# A helical minibinder at the histidine and cysteines of an HMA domain

A histidine lies between two cysteines at the start of a helix in the target, an HMA domain-containing protein from Actinomycetota. The binder is an 85-residue helical miniprotein that covers this histidine and the surface beside it. All structures and binding outcomes here are computational predictions from a model, not measurements.

Target sequence: MLITRTYHVPDISCDHCRTSIEAELDKLEGVGSRQVDLTDKTVTVEGMASEEAVTKAISDAGYEVERVEGAGSTGGHPGPIL

Starting binder sequence: SYRVRRIIRRIERTIREVERLLEQVRNADDLRRDFRAVKPHRQRILEKIREAGPDADRYLDLLQIILDSLREIRRKLLERLRQNN

A model of the two together, with the target as the first chain:
Amino acid sequence: MLITRTYHVPDISCDHCRTSIEAELDKLEGVGSRQVDLTDKTVTVEGMASEEAVTKAISDAGYEVERVEGAGSTGGHPGPIL
Amino acid sequence: SYRVRRIIRRIERTIREVERLLEQVRNADDLRRDFRAVKPHRQRILEKIREAGPDADRYLDLLQIILDSLREIRRKLLERLRQNN
Repeated sequence: MLITRTYHVPDISCDHCRTSIEAELDKLEGVGSRQVDLTDKTVTVEGMASEEAVTKAISDAGYEVERVEGAGSTGGHPGPIL
Repeated sequence: SYRVRRIIRRIERTIREVERLLEQVRNADDLRRDFRAVKPHRQRILEKIREAGPDADRYLDLLQIILDSLREIRRKLLERLRQNN
């Protein structure tokens, strides 16, 4: 199932930031599309890759995800099931 | 890692070249902005390399991206300097 999430990455500001994040995302399986917006400071990823895998890839590029939005996102804490 | 140290040295040399060129080119605020973004990113990658220990070579492509960005900034500065002389 394809899921679209938007990752807020406040420290991206430049073309090499985008290129570094794209390079790490391209190593993941399950990434259908990815778009880095330098104005909004976001990375939008569509595909089957998990929120955790994408967050780790952005961290490996040298940037930290502040928060995540999108279908199926809960900030990575489903908690105990009620 | 020998390859990681070598590319870091090239990055440092290119940074010094860009700094010298930025002193000579007045109309380069866009390039100064791009250059200012490089230093924190370089520092974050250096920290990842230190934490990676024996896996440091996985960051060679990111270091190359930083070097390519610096070389592009240098190229644009040299082009503007030639046009302003």

The histidine is target H16. From it the site runs along one helix through T19, S20, E24 and K27, and across to a second stretch, S59 to Y63, where another helix ends in a loop. The binder meets this surface with its helices 2 and 3. Every mutation is in the binder and is made on the best design so far.

## The contact faces of helices 2 and 3

L62A shortens a helix 3 leucine that rests against target S20, E24 and A61. The mutant scores below the starting design. The calculation cannot place it on the target with confidence, probably because alanine is too short to bridge the two target helices as leucine does.

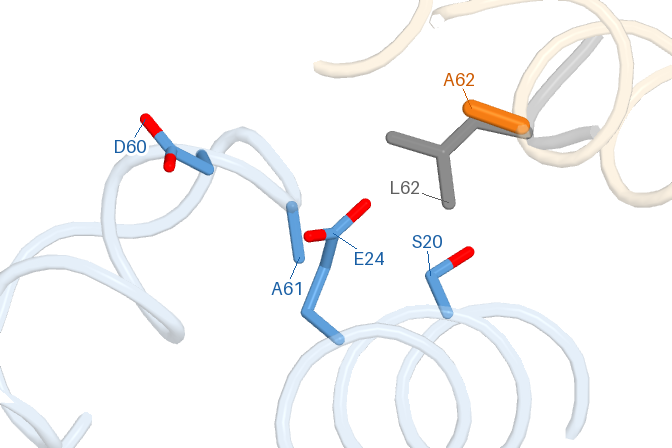
L62A beside target S20, E24, D60 and A61, with the old side chain in gray, the new one in orange and target residues in blue. Each close-up shows one of several predicted models, with close polar atoms joined by dashes; the text follows the consensus of the predictions, so the two can differ.

V38I adds a carbon to a helix 2 valine that lies against target H16. Predicted binding is essentially unchanged. Isoleucine touches the same histidine, and the extra bulk brings no evident gain.

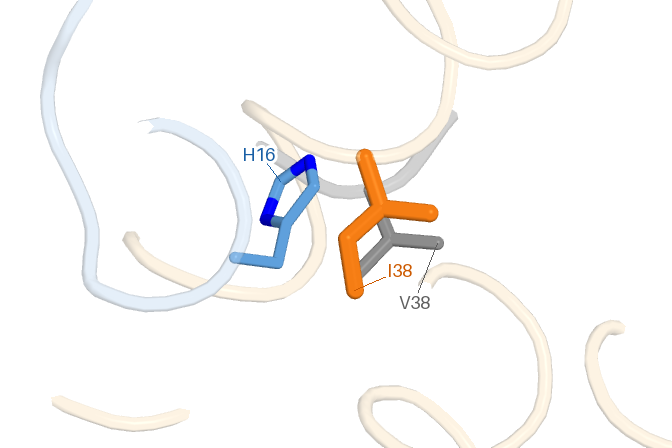
V38I next to target H16.

R44T replaces a helix 2 arginine that leans on target G62 and hydrogen-bonds to its backbone. The calculation strongly disfavors the mutant and finds no reliable pose for it. Glycine leaves its backbone open to a long hydrogen-bond donor, and threonine likely cannot reach that far.

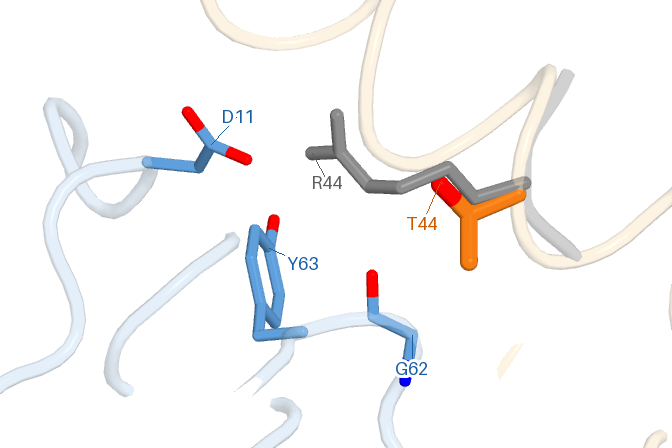
R44T laid onto the earlier design's pose, with target D11, G62 and Y63.

Q43R changes the neighboring glutamine, which has no stable contact with the target. The mutant scores level with the starting design. Arginine finds no lasting partner either, which fits the neutral result.

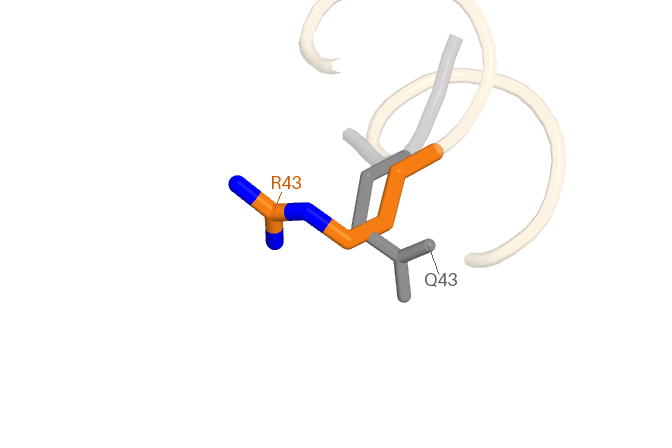
Q43R, with no target residue close enough to draw.

L62I swaps the leucine on target S20, E24 and A61 for its isomer. It is predicted to impair binding, and the binder's placement becomes uncertain. Size and hydrophobicity are preserved, so shape is the likely cause: isoleucine branches next to the backbone, while leucine carries its branch farther out.

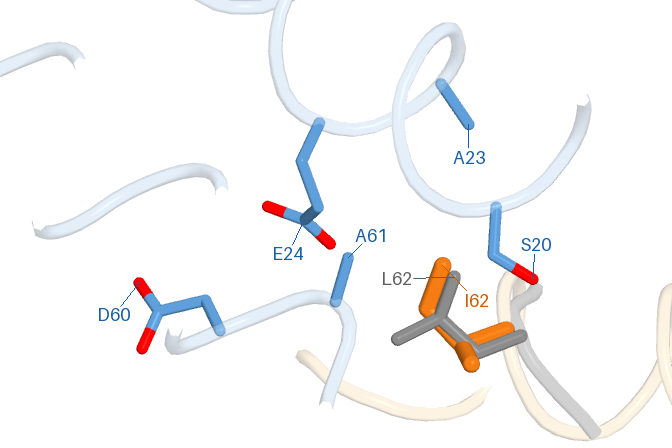
L62I among target S20, A23, E24, D60 and A61.

H41I removes a helix 2 histidine that sits against target H16 and Y63, hydrogen-bonds to both, and also bonds to the backbone of A61. This mutant is predicted to bind far worse. No trustworthy pose emerges. Isoleucine has neither a flat ring nor polar side-chain atoms, so it probably leaves these partners unsatisfied.

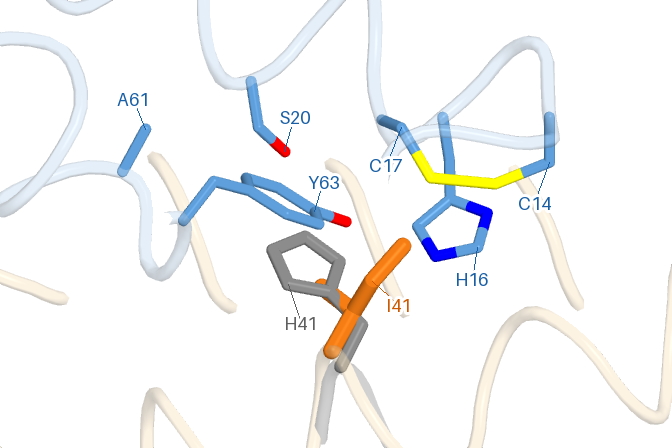
H41I laid onto the earlier design's pose, with target C14, H16, C17, S20, A61 and Y63.

## Helix 1 and the surroundings of target H16

R10D reverses the charge of a helix 1 arginine that makes no steady contact with the target. The calculation strongly favors it, and it becomes the best design so far, so D10 is carried forward.

The aspartate also stays off the target, but the modelled interface shifts. Binder I66 now lies against target H16 in place of I65, and binder S69 gains a hydrogen bond to that histidine. Binder H41 gives up its hydrogen bond to Y63, and binder R58 is no longer near the like charge of target K27. An acid in this arginine-rich helix may ease repulsion within the binder and subtly alter how its helices sit, though the contacts do not establish that link.

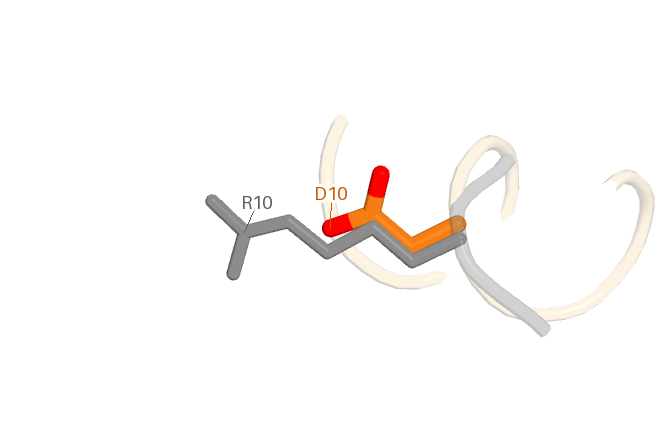
R10D, with no target residue within drawing range.

V38I is now made alongside D10, again enlarging the valine on target H16. Here it scores far below the best design so far. Isoleucine still touches H16, but binder I66 and S69 lose their hold on it, and the hydrogen bond from H41 to target Y63 returns. The larger side chain may be tolerable in the starting arrangement yet interfere with the one in which helix 3 closes around the histidine.

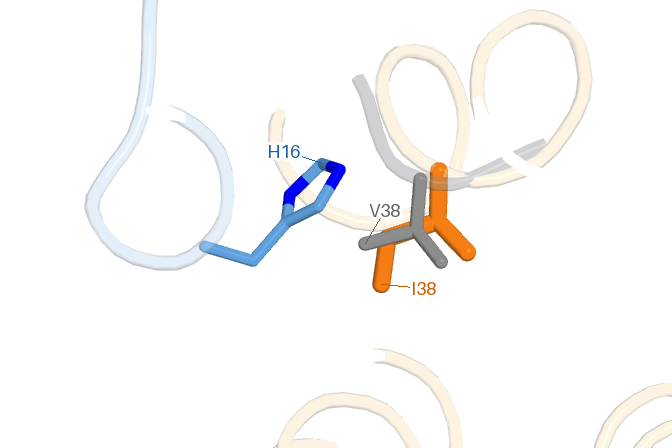
V38I in the D10 design, beside target H16.

## Helix 2 and the contacts toward target E24 and D60

L62Y puts an aromatic ring in place of the leucine lying on target S20, E24 and A61. It is predicted to impair binding severely, and the complex has no well-defined pose. Tyrosine is probably too large for a space that alanine underfills and isoleucine fits poorly.

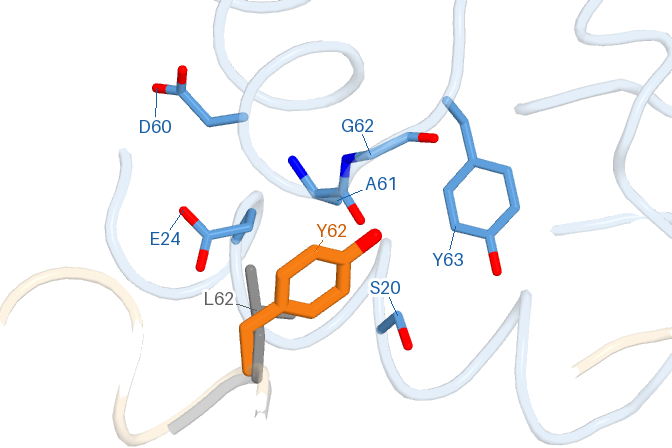
L62Y laid onto the earlier design's pose, with target S20, E24, D60, A61, G62 and Y63.

L46R introduces a charge at a helix 2 leucine with no persistent target contact. The mutant is heavily disfavored by the calculation. Arginine does not engage the target, yet the I66 contact and S69 hydrogen bond to target H16 disappear, while H41 bonds to Y63 again. The leucine may help hold the binder's own helices together, which would make the effect indirect.

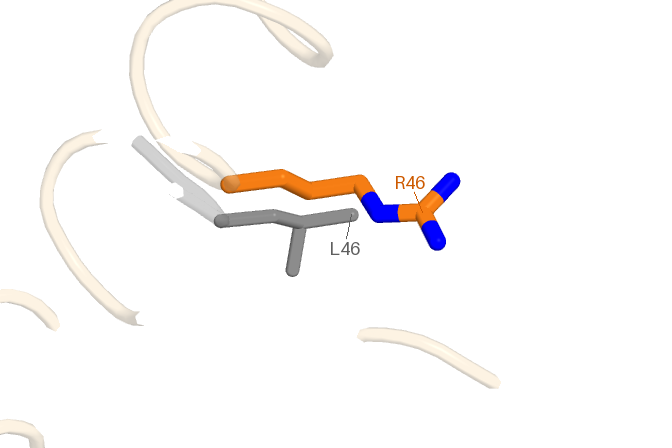
L46R, with no target residue near enough to show.

R58N shortens and neutralizes a helix 3 arginine that, in the best design so far, forms a salt bridge with target D60 and lies near the like charge of target K56. The mutant is predicted to bind much worse. Asparagine only grazes target K27, and the salt bridge is gone. Binder A37 gains contact with C14, and H41 and K48 gain hydrogen bonds to Y63 and S59, but I66 leaves H16 and S69 stops bonding to it. The attraction to D60 seems to be worth more than relief from K56.

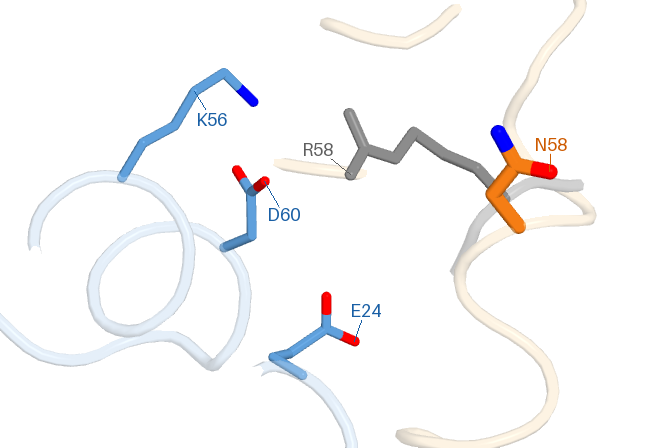
R58N near target E24, K56 and D60.

Q43R, this time with D10 present, replaces a glutamine that still has no steady partner on the target. It scores far below the best design so far. The new arginine remains unengaged, and the changes lie elsewhere. Binder R44 gains a salt bridge with target D11, A37 touches C14 and H41 bonds to Y63. Meanwhile K48 slips off D60, and the I66 contact and S69 hydrogen bond to H16 are lost. The contacts do not explain how position 43 causes this, but a mutation that is neutral in one design need not be neutral in the next.

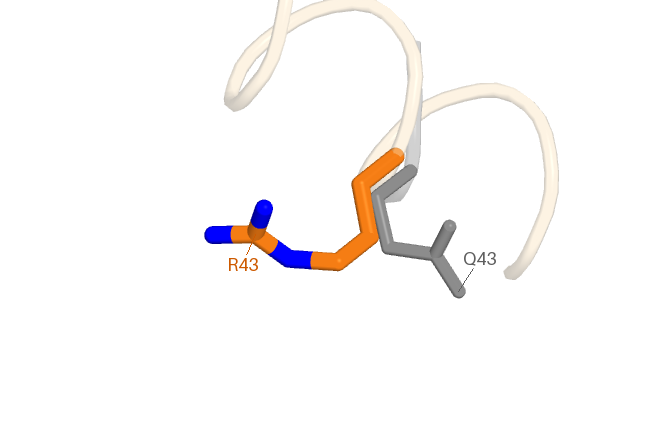
Q43R in the D10 design, with no target residue close enough to draw.

H41N replaces the histidine that lies against target H16 and Y63 and hydrogen-bonds to H16 and the A61 backbone. The calculation disfavors it by a wide margin and cannot settle on a pose. Asparagine can donate and accept hydrogen bonds, but it is shorter and has no ring. Taken with H41I, this suggests that the position needs histidine's shape and polarity together.

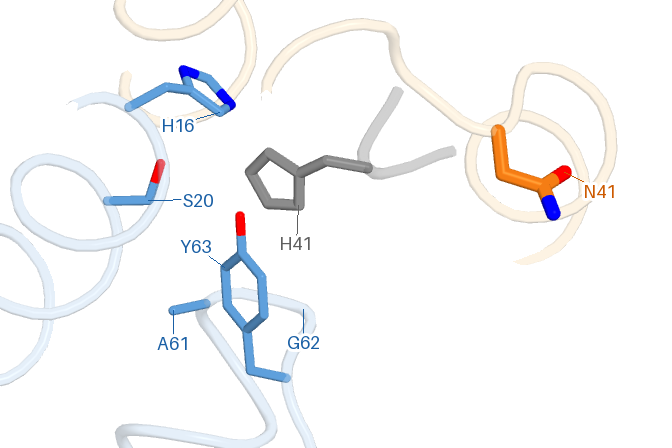
H41N laid onto the earlier design's pose, with target H16, S20, A61, G62 and Y63.

L62I, made on the D10 design, again moves the branch point of the side chain on target S20, E24 and A61. It is predicted to bind far worse. This time a pose is available: isoleucine keeps S20 and E24 but misses A61. Binder K48 trades its contact with D60 for a hydrogen bond to S59, A37 reaches C14 and H41 bonds to Y63, while the I66 contact and S69 hydrogen bond to H16 vanish. Leucine's value may lie in spanning both target helices.

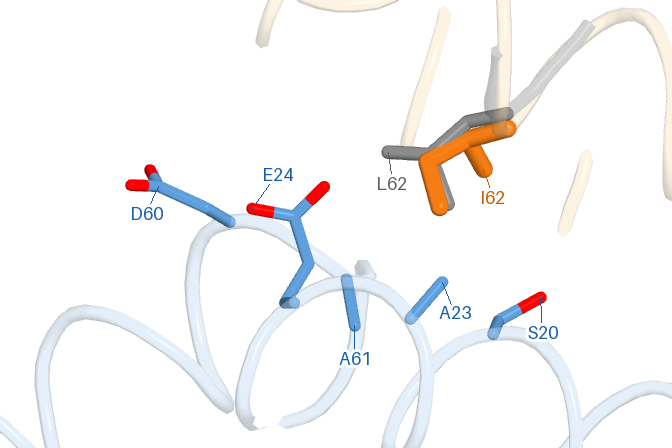
L62I in the D10 design, with target S20, A23, E24, D60 and A61.

R58Y exchanges the arginine paired with target D60, and close to K56, for tyrosine. The mutant scores far below the best design so far. Tyrosine rests on D60 and hydrogen-bonds to both D60 and E24, while binder I66 loses touch with H16. As with asparagine, the positive charge is missing, and neutral hydrogen bonds apparently cannot stand in for it beside these acids.

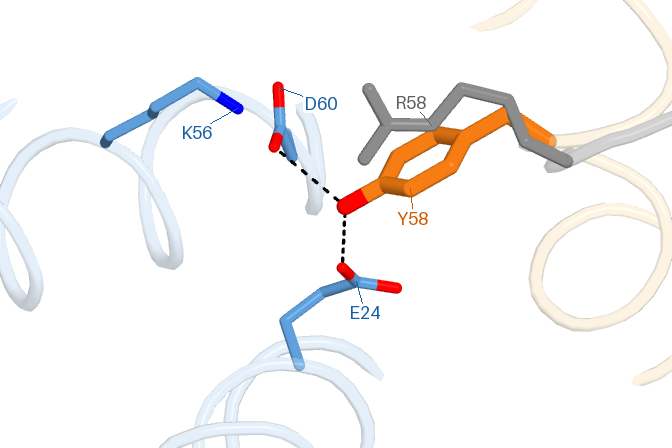
R58Y with target E24, K56 and D60.

## Helix 1 and the valine on target H16

T14E adds an acid one turn along helix 1 from D10, at a threonine with no steady target contact. It is predicted to improve binding and is kept, so the best design so far now carries R10D/T14E. The glutamate has no lasting target partner, and the contacts do not account for the gain. Glutamate suits a helix better than threonine and could offset nearby arginines, so a steadier binder is one possible explanation.

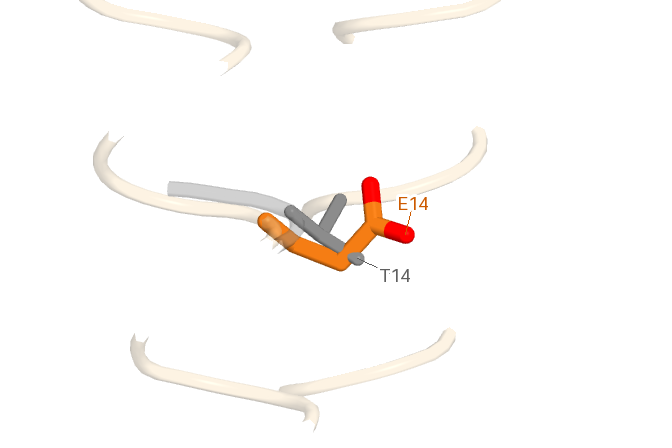
T14E, with no target residue close enough to draw.

V38I is made on R10D/T14E, where the valine still lies against target H16. The calculation strongly disfavors it. Isoleucine keeps that contact, H41 bonds to target Y63 and R44 leans on G62, but once more I66 leaves H16 and S69 loses its hydrogen bond there. This supports the idea that the extra carbon becomes costly once helix 3 holds the histidine in this way.

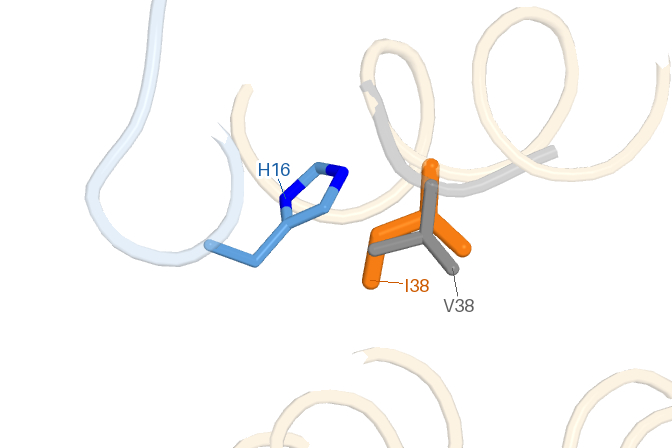
V38I in the R10D/T14E design, beside target H16.

## What the target asks of a binder

The best design overall is R10D/T14E. It is predicted to bind far better than the starting design, and its interface is modelled with confidence.

Final binder sequence: SYRVRRIIRDIEREIREVERLLEQVRNADDLRRDFRAVKPHRQRILEKIREAGPDADRYLDLLQIILDSLREIRRKLLERLRQNN

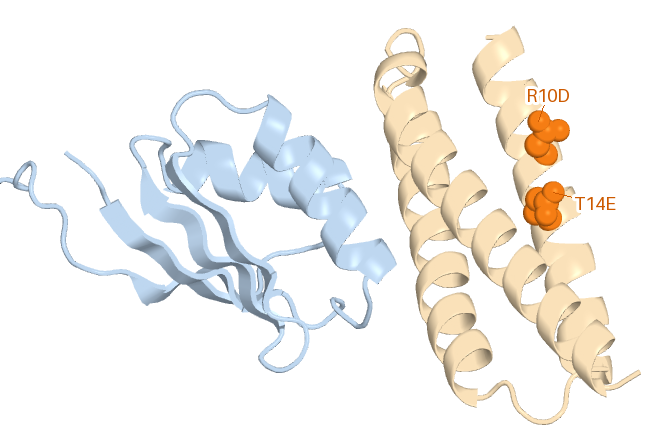
The final complex, with the target in pale blue, the binder in pale orange and the side chains changed from the start, D10 and E14, as orange spheres.

The predictions favor a close fit around target H16, made by binder V38, H41, I66 and S69. Position 38 does best as a compact valine. Position 41 calls for histidine, which hydrogen-bonds to target H16 and the A61 backbone while resting on Y63. The I66 contact and S69 hydrogen bond accompany the best designs, although neither position is mutated directly.

Across the two target helices, the calculation prefers leucine at binder position 62 to smaller, larger or differently branched side chains. Around the edge it favors arginine at 44, reaching the target G62 backbone, and arginine at 58, pairing with target D60. Binder K48 on the S59 backbone and D60, D61 paired with K27, and I65 on T19 complete the modelled interface, but their importance is untested.

Away from the target, acids are favored at binder positions 10 and 14. With D10 present, the predictions argue against arginine at 43 or 46 and isoleucine at 38. They also argue against chasing new edge contacts, such as a hydrogen bond to target Y63, at the expense of the fit around H16.